# Designing a Minibinder Against the Fels-1 Prophage Protein

The target is the Fels-1 prophage protein, or possibly one domain of it; Fels-1 is a prophage found in *Salmonella*. The binder is a 67-residue helical minibinder. Every structure and every effect below was computed by a prediction model, and nobody has measured binding.

Target sequence: MSTELKEKLITLLEEQFLTAADMQNFEAVLTAKIREQGWFLQKNFTVIGLSDGRNGRVDYMVTTRTGEKCAIEADNRSPRKRSLLKLSELPAGVSGFVLLKDGKQPLRYCVNGVDVIRATQFRC

Starting binder: QSEEERAFARRLLAQATQDFERLSGEALREQYENYRERFLENRGKDPEIYEEQIARLRRAYERKAAQ

The predicted pose of the binder on its target:
Amino acid sequence: MSTELKEKLITLLEEQFLTAADMQNFEAVLTAKIREQGWFLQKNFTVIGLSDGRNGRVDYMVTTRTGEKCAIEADNRSPRKRSLLKLSELPAGVSGFVLLKDGKQPLRYCVNGVDVIRATQFRC
Amino acid sequence: QSEEERAFARRLLAQATQDFERLSGEALREQYENYRERFLENRGKDPEIYEEQIARLRRAYERKAAQ
């Protein structure tokens, strides 16, 4: 499985939540953006077979009709330890990243091999 | 159109059934609901095919939930 879906999602979502209303309606806006691409968004999705042999629930799973999968953990100001752990253990063929709703960090960075991007343009 | 939708629905059902085998309790129910919503989102493309697949999905879920 390629990371092509992940890179497309990052481009689609980084700094693309433009208003306070977008953030107040985060899930609806996220859903709309993904559906416009012809992709599917599943909420509170259980990923089977993390590398430690356990299952893990991610905030969102994006899938395509051809079976590509990318998990998204939506965190507030910084990536939570739990989000980073689950995303680092995803099975082969499933990519993932953290989407920050209120981050002030650089636009995109990496923690423990997990990409982290910022949804909003604002720093305040 | 119909051949494409039937192939997609069958693939999605197979994936759901595999997931169900590894789940129980609330996680199983939530995963069933996730897949059911995905079928419902596509139902307008071919109601006969998707309603058939939704019924099969429910039966697969019920078989696992009864274990």
């Amino acid at each position: 499985m390629s990371t092509e879906l992940k890179e497309k999602l990052i481009t689609l979502l980084e700094e693309q939540f433009l208003t306070a209303a977008d953030m107040q309606n985060f899930e609806a806006v996220l859903t709309a953006k993904i559906r416009e691409q012809g992709w599917f968004l599943q909420k509170n999705f259980t990923v089977i077979g993390l590398s430690d042999g356990r299952n893990g629930r991610v905030d969102y799973m994006v899938t395509t009709r051809t079976g590509e999968k990318c998990a998204i953990e939506a965190d507030n100001r910084s990536p939570r330890k739990r989000s980073l752990l689950k995303l680092s253990e995803l099975p082969a063929g499933v990519s993932g990243f953290v989407l920050l709703k209120d981050g002030k960090q650089p636009l995109r960075y990496c923690v423990n091999g997990v990409d982290v991007i910022r949804a909003t343009q604002f720093r305040c | 159109q119909s051949e494409e939708e039937r192939a997609f629905a069958r693939r999605l059902l197979a994936q759901a059934t595999q997931d169900f085998e590894r789940l129980s309790g609330e996680a199983l129910r939530e995963q069933y609901e996730n897949y059911r919503e995905r079928f419902l989102e596509n139902r307008g493309k071919d109601p006969e095919i998707y309603e058939e697949q939704i019924a099969r999905l429910r039966r697969a879920y019920e078989r696992k939930a009864a274990q």

The site on the target is mostly strand and loop. Its strands present Phe40, Gln42, Lys43, Phe45, Thr46, Arg57 and Thr63, while its loops add Trp39, Ile48, Arg65 and Thr66. Arg35 joins from a helix. It is a positively charged surface with exposed aromatic rings.

The starting binder met it with two helices. On helix 1, Glu5 formed a salt bridge with the target's Arg65, and Phe8 lay against Phe40 and Arg65. On helix 2, Glu30 paired with Arg57 and Glu41 with Arg35, while Gln31, Asn34, Tyr35 and Arg38 covered the strands. This was the first incumbent, the design each new trial had to beat.

## Trial 1: E5D and N34Q

Re: E5D and N34Q on this binder — predicted to bind the target more loosely than the incumbent, which stayed in place. On helix 1, Glu5 had made a salt bridge with the target's Arg65. On helix 2, the Asn34 side chain had hydrogen-bonded to the backbone of Lys43 and rested against Gln42. The model gave no reliable placement for the variant, so its new contacts are unknown. Asp keeps the negative charge on a shorter side chain, which may have reached Arg65 less well, but the two substitutions cannot be separated.

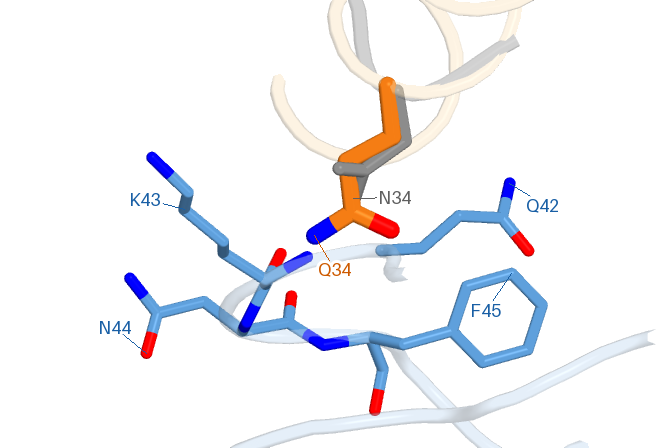
Close-up of N34Q near the target's Gln42, Lys43, Asn44 and Phe45, with the old side chain in gray, the new one in orange and the target's residues in blue. Each close-up shows one of several predicted models, with close polar atoms joined by dashes; the description keeps to bonds found in a majority of the models.

## Trial 2: E5Q and F8Y

The model said that E5Q and F8Y together would weaken the interface with the target, so neither was carried forward. Both positions are on helix 1, where Glu5 paired with Arg65 and Phe8 sat against Phe40 and Arg65. No dependable pose emerged for the variant. A likely contributor is charge: Gln is neutral and cannot form a salt bridge with Arg65. The effect of the hydroxyl that Tyr adds at position 8 was not isolated.

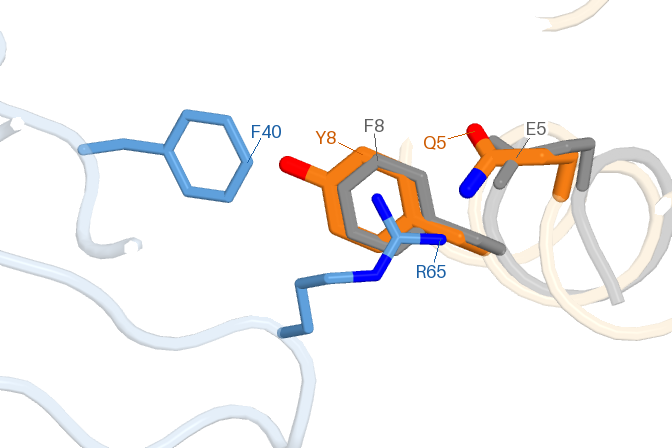
Close-up of F8Y and E5Q beside the target's Phe40 and Arg65.

## Trial 3: F8Q and R38K

As long as F8Q and R38K were both included, the binder was expected to underperform the incumbent, which was kept. Phe8, on helix 1, covered the target's Phe40 and Arg65. Arg38, on helix 2, lay over Phe40 and Gln42 and hydrogen-bonded to Thr63. The variant's own contacts could not be resolved. Replacing a greasy ring with polar Gln probably gave up hydrophobic contact with Phe40, though R38K may have contributed too.

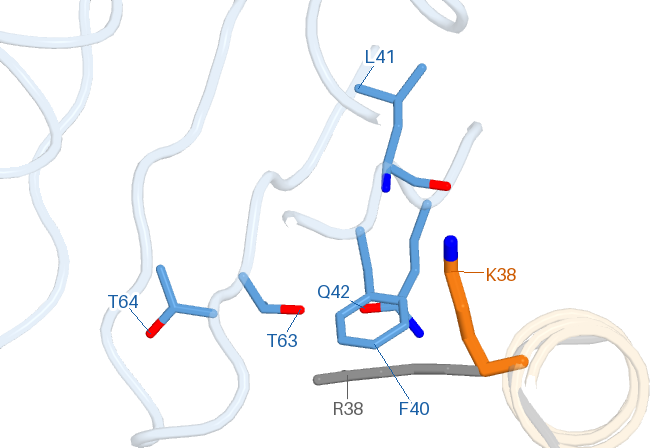
Close-up of R38K near the target's Phe40, Leu41, Gln42, Thr63 and Thr64.

## Trial 4: Q15F and D19R

Re: Q15F and D19R on this binder — predicted to bind the target more loosely, leaving the incumbent unchanged. Both residues are on helix 1. Gln15 made only glancing contact with the target's Lys69, and Asp19 sat against Ile48. The model could not place the new side chains with any certainty. D19R swaps a negative charge for a positive one on a target surface already rich in Lys and Arg, so repulsion is a plausible cause. Q15F came along with it and may share the blame.

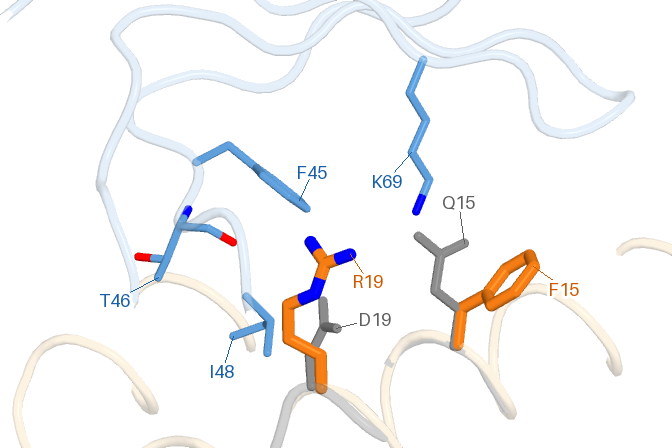
Close-up of Q15F and D19R near the target's Phe45, Thr46, Ile48 and Lys69.

## Trial 5: R22Q, E41K and Y50F

The model said that R22Q, E41K and Y50F would, as a set, weaken the interface with the target; the incumbent held. Arg22, on helix 1, rested against Ile48. Glu41, on helix 2, formed a salt bridge with Arg35. Tyr50, on helix 3, was at the fringe of contact with Arg65. The variant's pose was too uncertain to read. E41K offers the clearest suspect, since it would set a positive charge where Glu41 had balanced the target's Arg35.

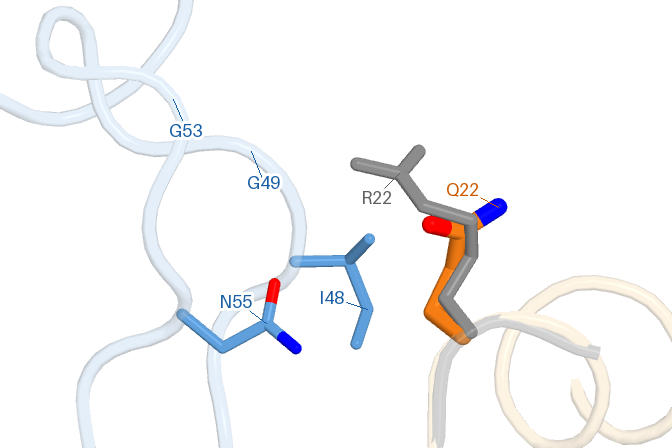
Close-up of R22Q near the target's Ile48, Gly49, Gly53 and Asn55.

## Trial 6: R22H and Y50R

As long as R22H and Y50R were included, the binder was expected to underperform the incumbent, so both were dropped. Arg22 touched the target's Ile48 from helix 1, and Tyr50 on helix 3 only grazed Arg65. Again the model offered no firm view of the new contacts. Y50R would bring a positive charge towards Arg65, which may have been unfavorable. The contribution of R22H remains unknown.

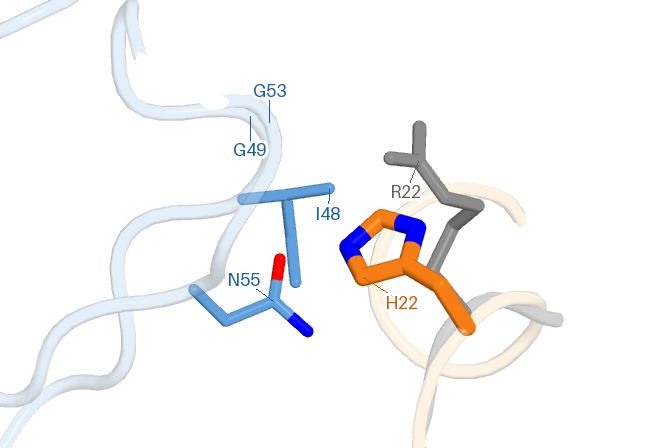
Close-up of R22H near the target's Ile48, Gly49, Gly53 and Asn55.

## Trial 7: N34D, R38M and K45R

Re: N34D, R38M and K45R on this binder — predicted to bind the target more loosely, with the incumbent retained. All three are on helix 2. Asn34 hydrogen-bonded to the backbone of Lys43, Arg38 hydrogen-bonded to Thr63 and covered Phe40 and Gln42, and Lys45 sat uncomfortably close to the like-charged Arg65. No clear replacement contacts were predicted. Met cannot make the side-chain hydrogen bond that Arg38 made, and K45R keeps the like charge near Arg65. Either could have hurt, and the trial does not say which did.

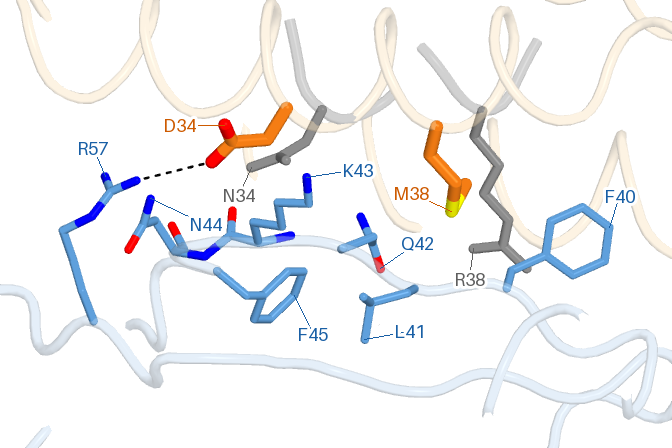
Close-up of R38M and N34D near the target's Phe40, Gln42, Lys43, Phe45 and Arg57.

## Trial 8: R11L, D19E and N34Q

The model said that R11L, D19E and N34Q would together greatly strengthen the interface with the target, and this design became the new incumbent. On helix 1, Arg11 had hydrogen-bonded to the backbone of Arg65; Leu11 instead lay against Thr66 and Gly67. Asp19 had touched Ile48; Glu19 hydrogen-bonded to Gln42 and rested against Phe45. On helix 2, Gln34 kept the hydrogen bond to the backbone of Lys43.

The whole pose shifted. Leu12 now covered Phe40, and Gln15 hydrogen-bonded to Gln42 and Thr63. In exchange, Phe8 lost Phe40, Leu23 lost Ile48 and Gln31 lost Phe45. The gain plausibly reflects a better mix of nonpolar and hydrogen-bonding contacts, but no single substitution can claim it. N34Q had already appeared in a weaker combination.

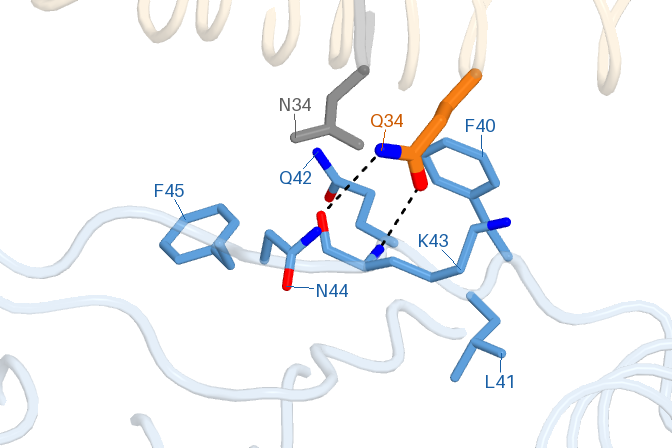
Close-up of N34Q near the target's Phe40, Leu41, Gln42, Lys43, Asn44 and Phe45.

## Trial 9: F8S, E19M and R22A

As long as F8S, E19M and R22A were all included, the binder was expected to fall far short of the incumbent, which stayed. All three are on helix 1. Phe8 rested against the target's Arg65, Glu19 hydrogen-bonded to Gln42 and touched Phe45, and Arg22 lay beside Ile48. The variant's contacts were not reliably predicted. Small, polar Ser offers much less surface than Phe, and Met cannot replace Glu19's hydrogen bond; either loss might explain the drop. The part played by R22A is unclear.

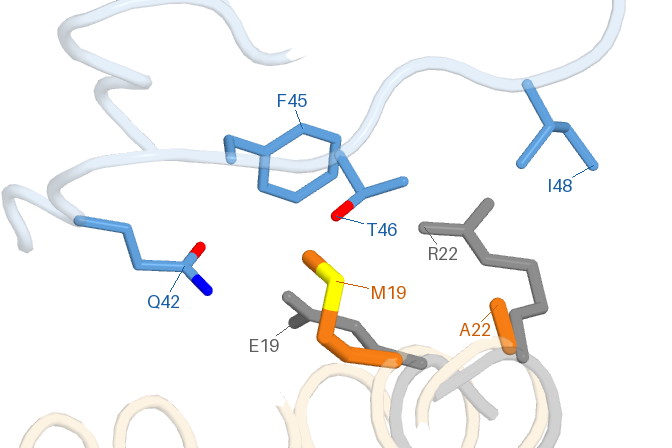
Close-up of E19M and R22A near the target's Gln42, Phe45, Thr46 and Ile48.

## Trial 10: L12Q and E37D

Re: L12Q and E37D on this binder — predicted to bind the target far more loosely, so the incumbent stood. Leu12, on helix 1, covered the target's Phe40, while Glu37, on helix 2, was only marginally in contact with Arg35. The model did not settle on a pose for the pair. The more likely source of trouble is L12Q, because polar Gln is a poorer partner than Leu for a phenylalanine ring.

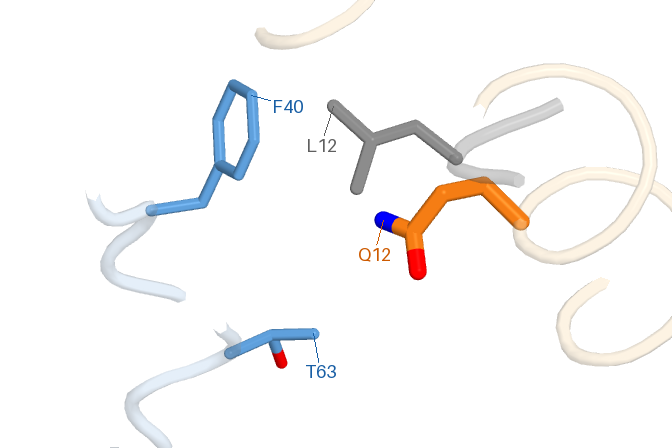
Close-up of L12Q near the target's Phe40 and Thr63.

## Trial 11: L11I, Q15F and R38L

The model said that L11I, Q15F and R38L would weaken the interface severely, and none was kept. On helix 1, Leu11 sat against Thr66 and Gly67, and Gln15 hydrogen-bonded to Gln42 and Thr63. On helix 2, Arg38 covered Phe40 and hydrogen-bonded to the backbone of Trp39. The resulting arrangement was unclear. Neither Phe15 nor Leu38 has a side chain able to hydrogen-bond, so lost polar contacts may be part of the answer.

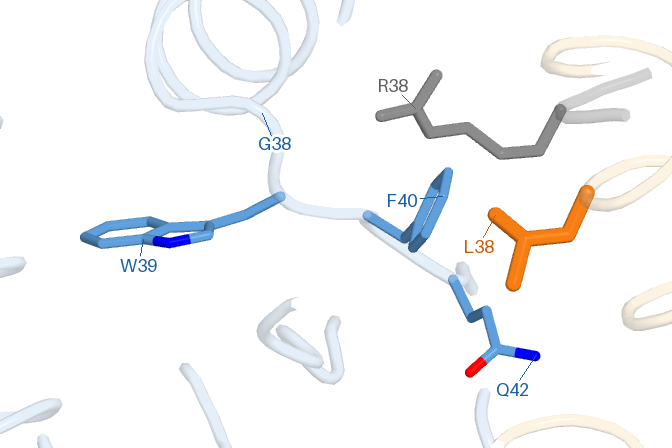
Close-up of R38L near the target's Gly38, Trp39, Phe40 and Gln42.

## Trial 12: E4D and T17Q

As long as E4D and T17Q were included, the binder was expected to underperform the incumbent by a wide margin; the incumbent was kept. Both positions are on helix 1. Glu4 lay at the edge of contact with the target's Arg65, and Thr17 had no lasting contact with the target at all. No trustworthy pose was predicted for the variant. The contacts do not explain so large a drop.

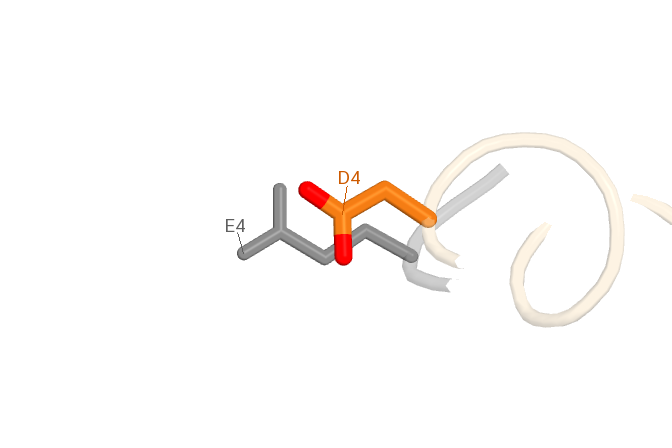
Close-up of E4D, where no target residue is close enough to be drawn.

## Trial 13: E5M, F8Y and L11M

Re: E5M, F8Y and L11M on this binder — predicted to bind the target far more loosely, with no change of incumbent. Here the contacts on helix 1 could be read. Glu5 had held a salt bridge with Arg65, whereas Met5 had no lasting partner. Tyr8 stayed against Arg65, as Phe8 had. Met11 kept Gly67 but lost Thr66. Elsewhere, Gln15 gained a hydrogen bond to Lys69, while Leu12 came away from Phe40. Losing the charge pair with Arg65 is a reasonable partial explanation.

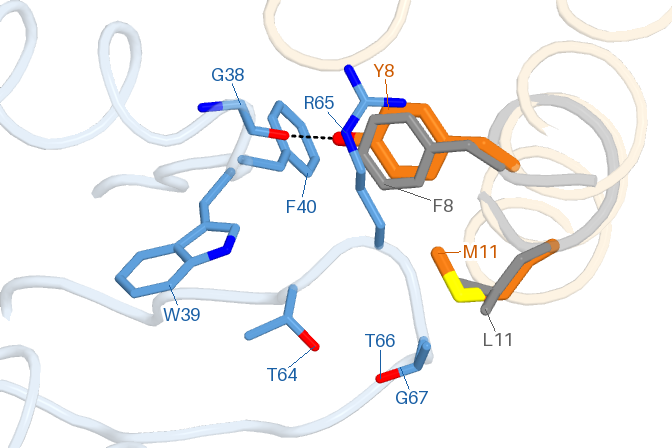
Close-up of F8Y and L11M near the target's Trp39, Phe40, Thr64, Arg65, Thr66 and Gly67.

## Trial 14: E4P, F8Y and E41Y

The model said that E4P, F8Y and E41Y would greatly weaken the interface, so the incumbent remained. On helix 1, Glu4 only brushed the target's Arg65 and Phe8 rested against it. On helix 2, Glu41 paired with Arg35. The new contacts could not be determined. Pro is a poor fit within most helices, and Tyr41 lacks the charge to pair with Arg35, so there are at least two credible causes.

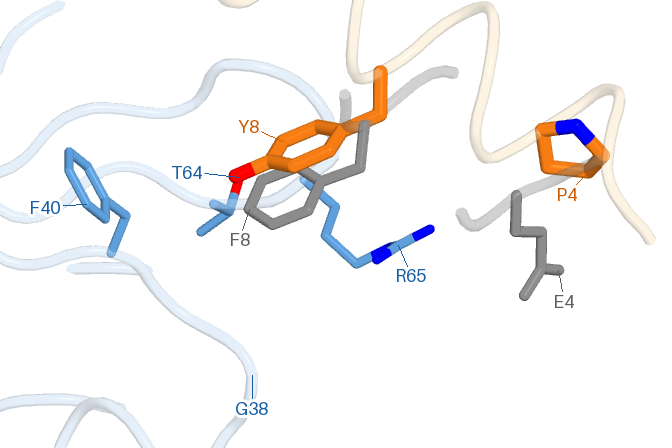
Close-up of F8Y and E4P near the target's Gly38, Phe40, Thr64 and Arg65.

## Trial 15: L11A, L12A and R38L

As long as L11A, L12A and R38L were included, the binder was expected to do much worse than the incumbent, which was retained. On helix 1, Leu11 lay against the target's Thr66 and Gly67, and Leu12 against Phe40. Arg38, on helix 2, touched Phe40 and hydrogen-bonded to the backbone of Trp39. The model left the variant's pose unresolved. Two Leu-to-Ala changes remove considerable nonpolar surface, a likely but unproven reason for the loss.

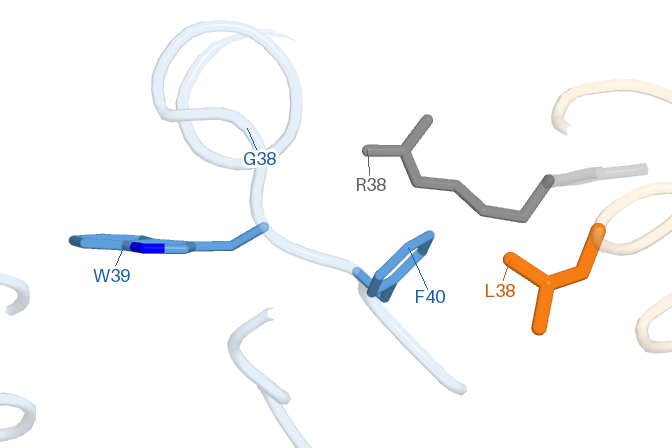
Close-up of R38L near the target's Gly38, Trp39 and Phe40.

## Trial 16: F8K, Q15L and L23N

Re: F8K, Q15L and L23N on this binder — predicted to bind the target far more loosely, and all three were set aside. Phe8 and Gln15 are on helix 1: the first rested against Arg65, the second hydrogen-bonded to Gln42 and Thr63. Leu23, in the loop after that helix, touched Thr46. No new contacts could be assigned with assurance. F8K puts a positive charge where Phe8 had met Arg65, so repulsion probably contributed.

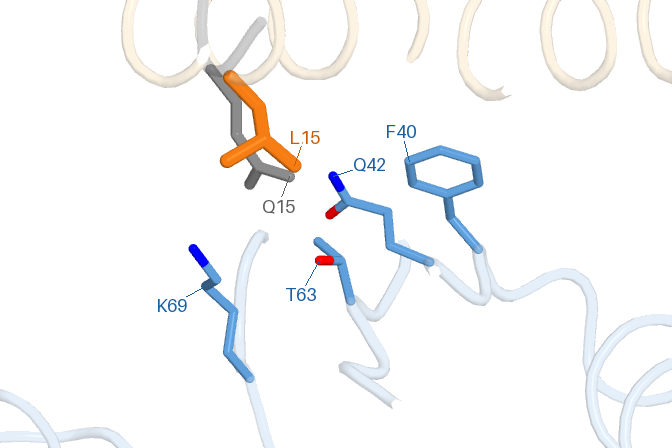
Close-up of Q15L near the target's Phe40, Gln42, Thr63 and Lys69.

## Trial 17: R22A and R38F

The model said that R22A and R38F together would strengthen the interface with the target, and the pair was carried forward as the new incumbent. On helix 1, Arg22 had rested against Ile48, and Ala22 only skimmed it. On helix 2, Arg38 had covered Phe40 and hydrogen-bonded to the backbone of Trp39; Phe38 gave up that bond but stayed against Phe40. Phe8 also gained contact with Thr64. An aromatic ring suits Phe40, which may account for the gain, although R22A was not tested alone.

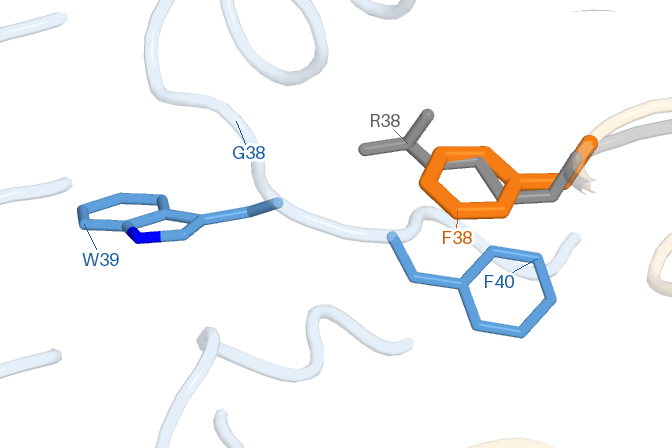
Close-up of R38F near the target's Gly38, Trp39 and Phe40.

## The best design

The last incumbent is the best design of the series, predicted to bind far more tightly than the starting binder. It carries R11L, D19E, R22A, N34Q and R38F.

Final binder: QSEEERAFARLLLAQATQEFEALSGEALREQYEQYREFFLENRGKDPEIYEEQIARLRRAYERKAAQ

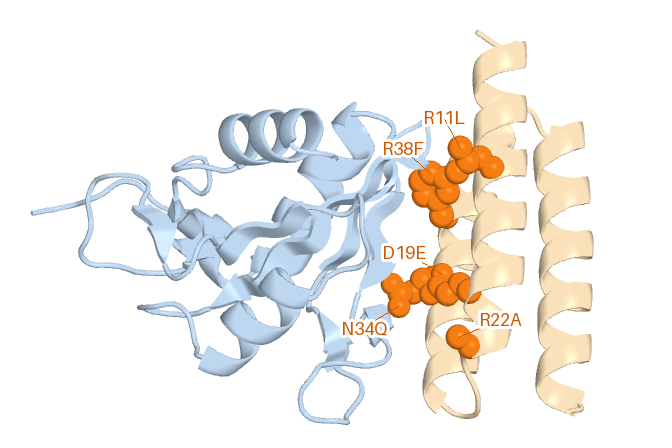
The whole final complex, with the target in pale blue, the binder in pale orange and the side chains that differ from the start as orange spheres.

## What this target wants from a binder

The predictions favor a nonpolar patch flanked by well-placed charge. In the final model, Leu12, Tyr35 and Phe38 gather on the target's Phe40, Leu11 covers Thr66 and Gly67, and Phe8 meets Trp39, Thr64 and Arg65. Keep position 8 as Phe and positions 11 and 12 as Leu: every combination that altered them from those residues was predicted to be weaker, though none tested such a change alone. At position 38, Phe appeared in the improved pair, while Lys, Met and Leu appeared only in weaker sets.

Around that patch, the target's positive charges call for acidic partners. Glu5 pairs with Arg65 and Glu30 with Arg57, and Asp, Gln and Met at position 5 all featured in weaker designs. Glu19 reaches Gln42 and Phe45. Extra positive charge facing this surface looks risky.

The strand edge also needs hydrogen bonding. Gln15 bonds to Thr63, Gln31 to Gln42 and to the backbone of Lys43 and Asn44, and Gln34 to the backbone of Lys43. Phe or Leu at position 15 came only with weaker predictions. Position 22 seems to tolerate Ala in the right company, since R22A appeared in both a much weaker set and the final design.

Most of these lessons come from substitutions made together, so the next useful step would be to test them one at a time, and then to measure binding.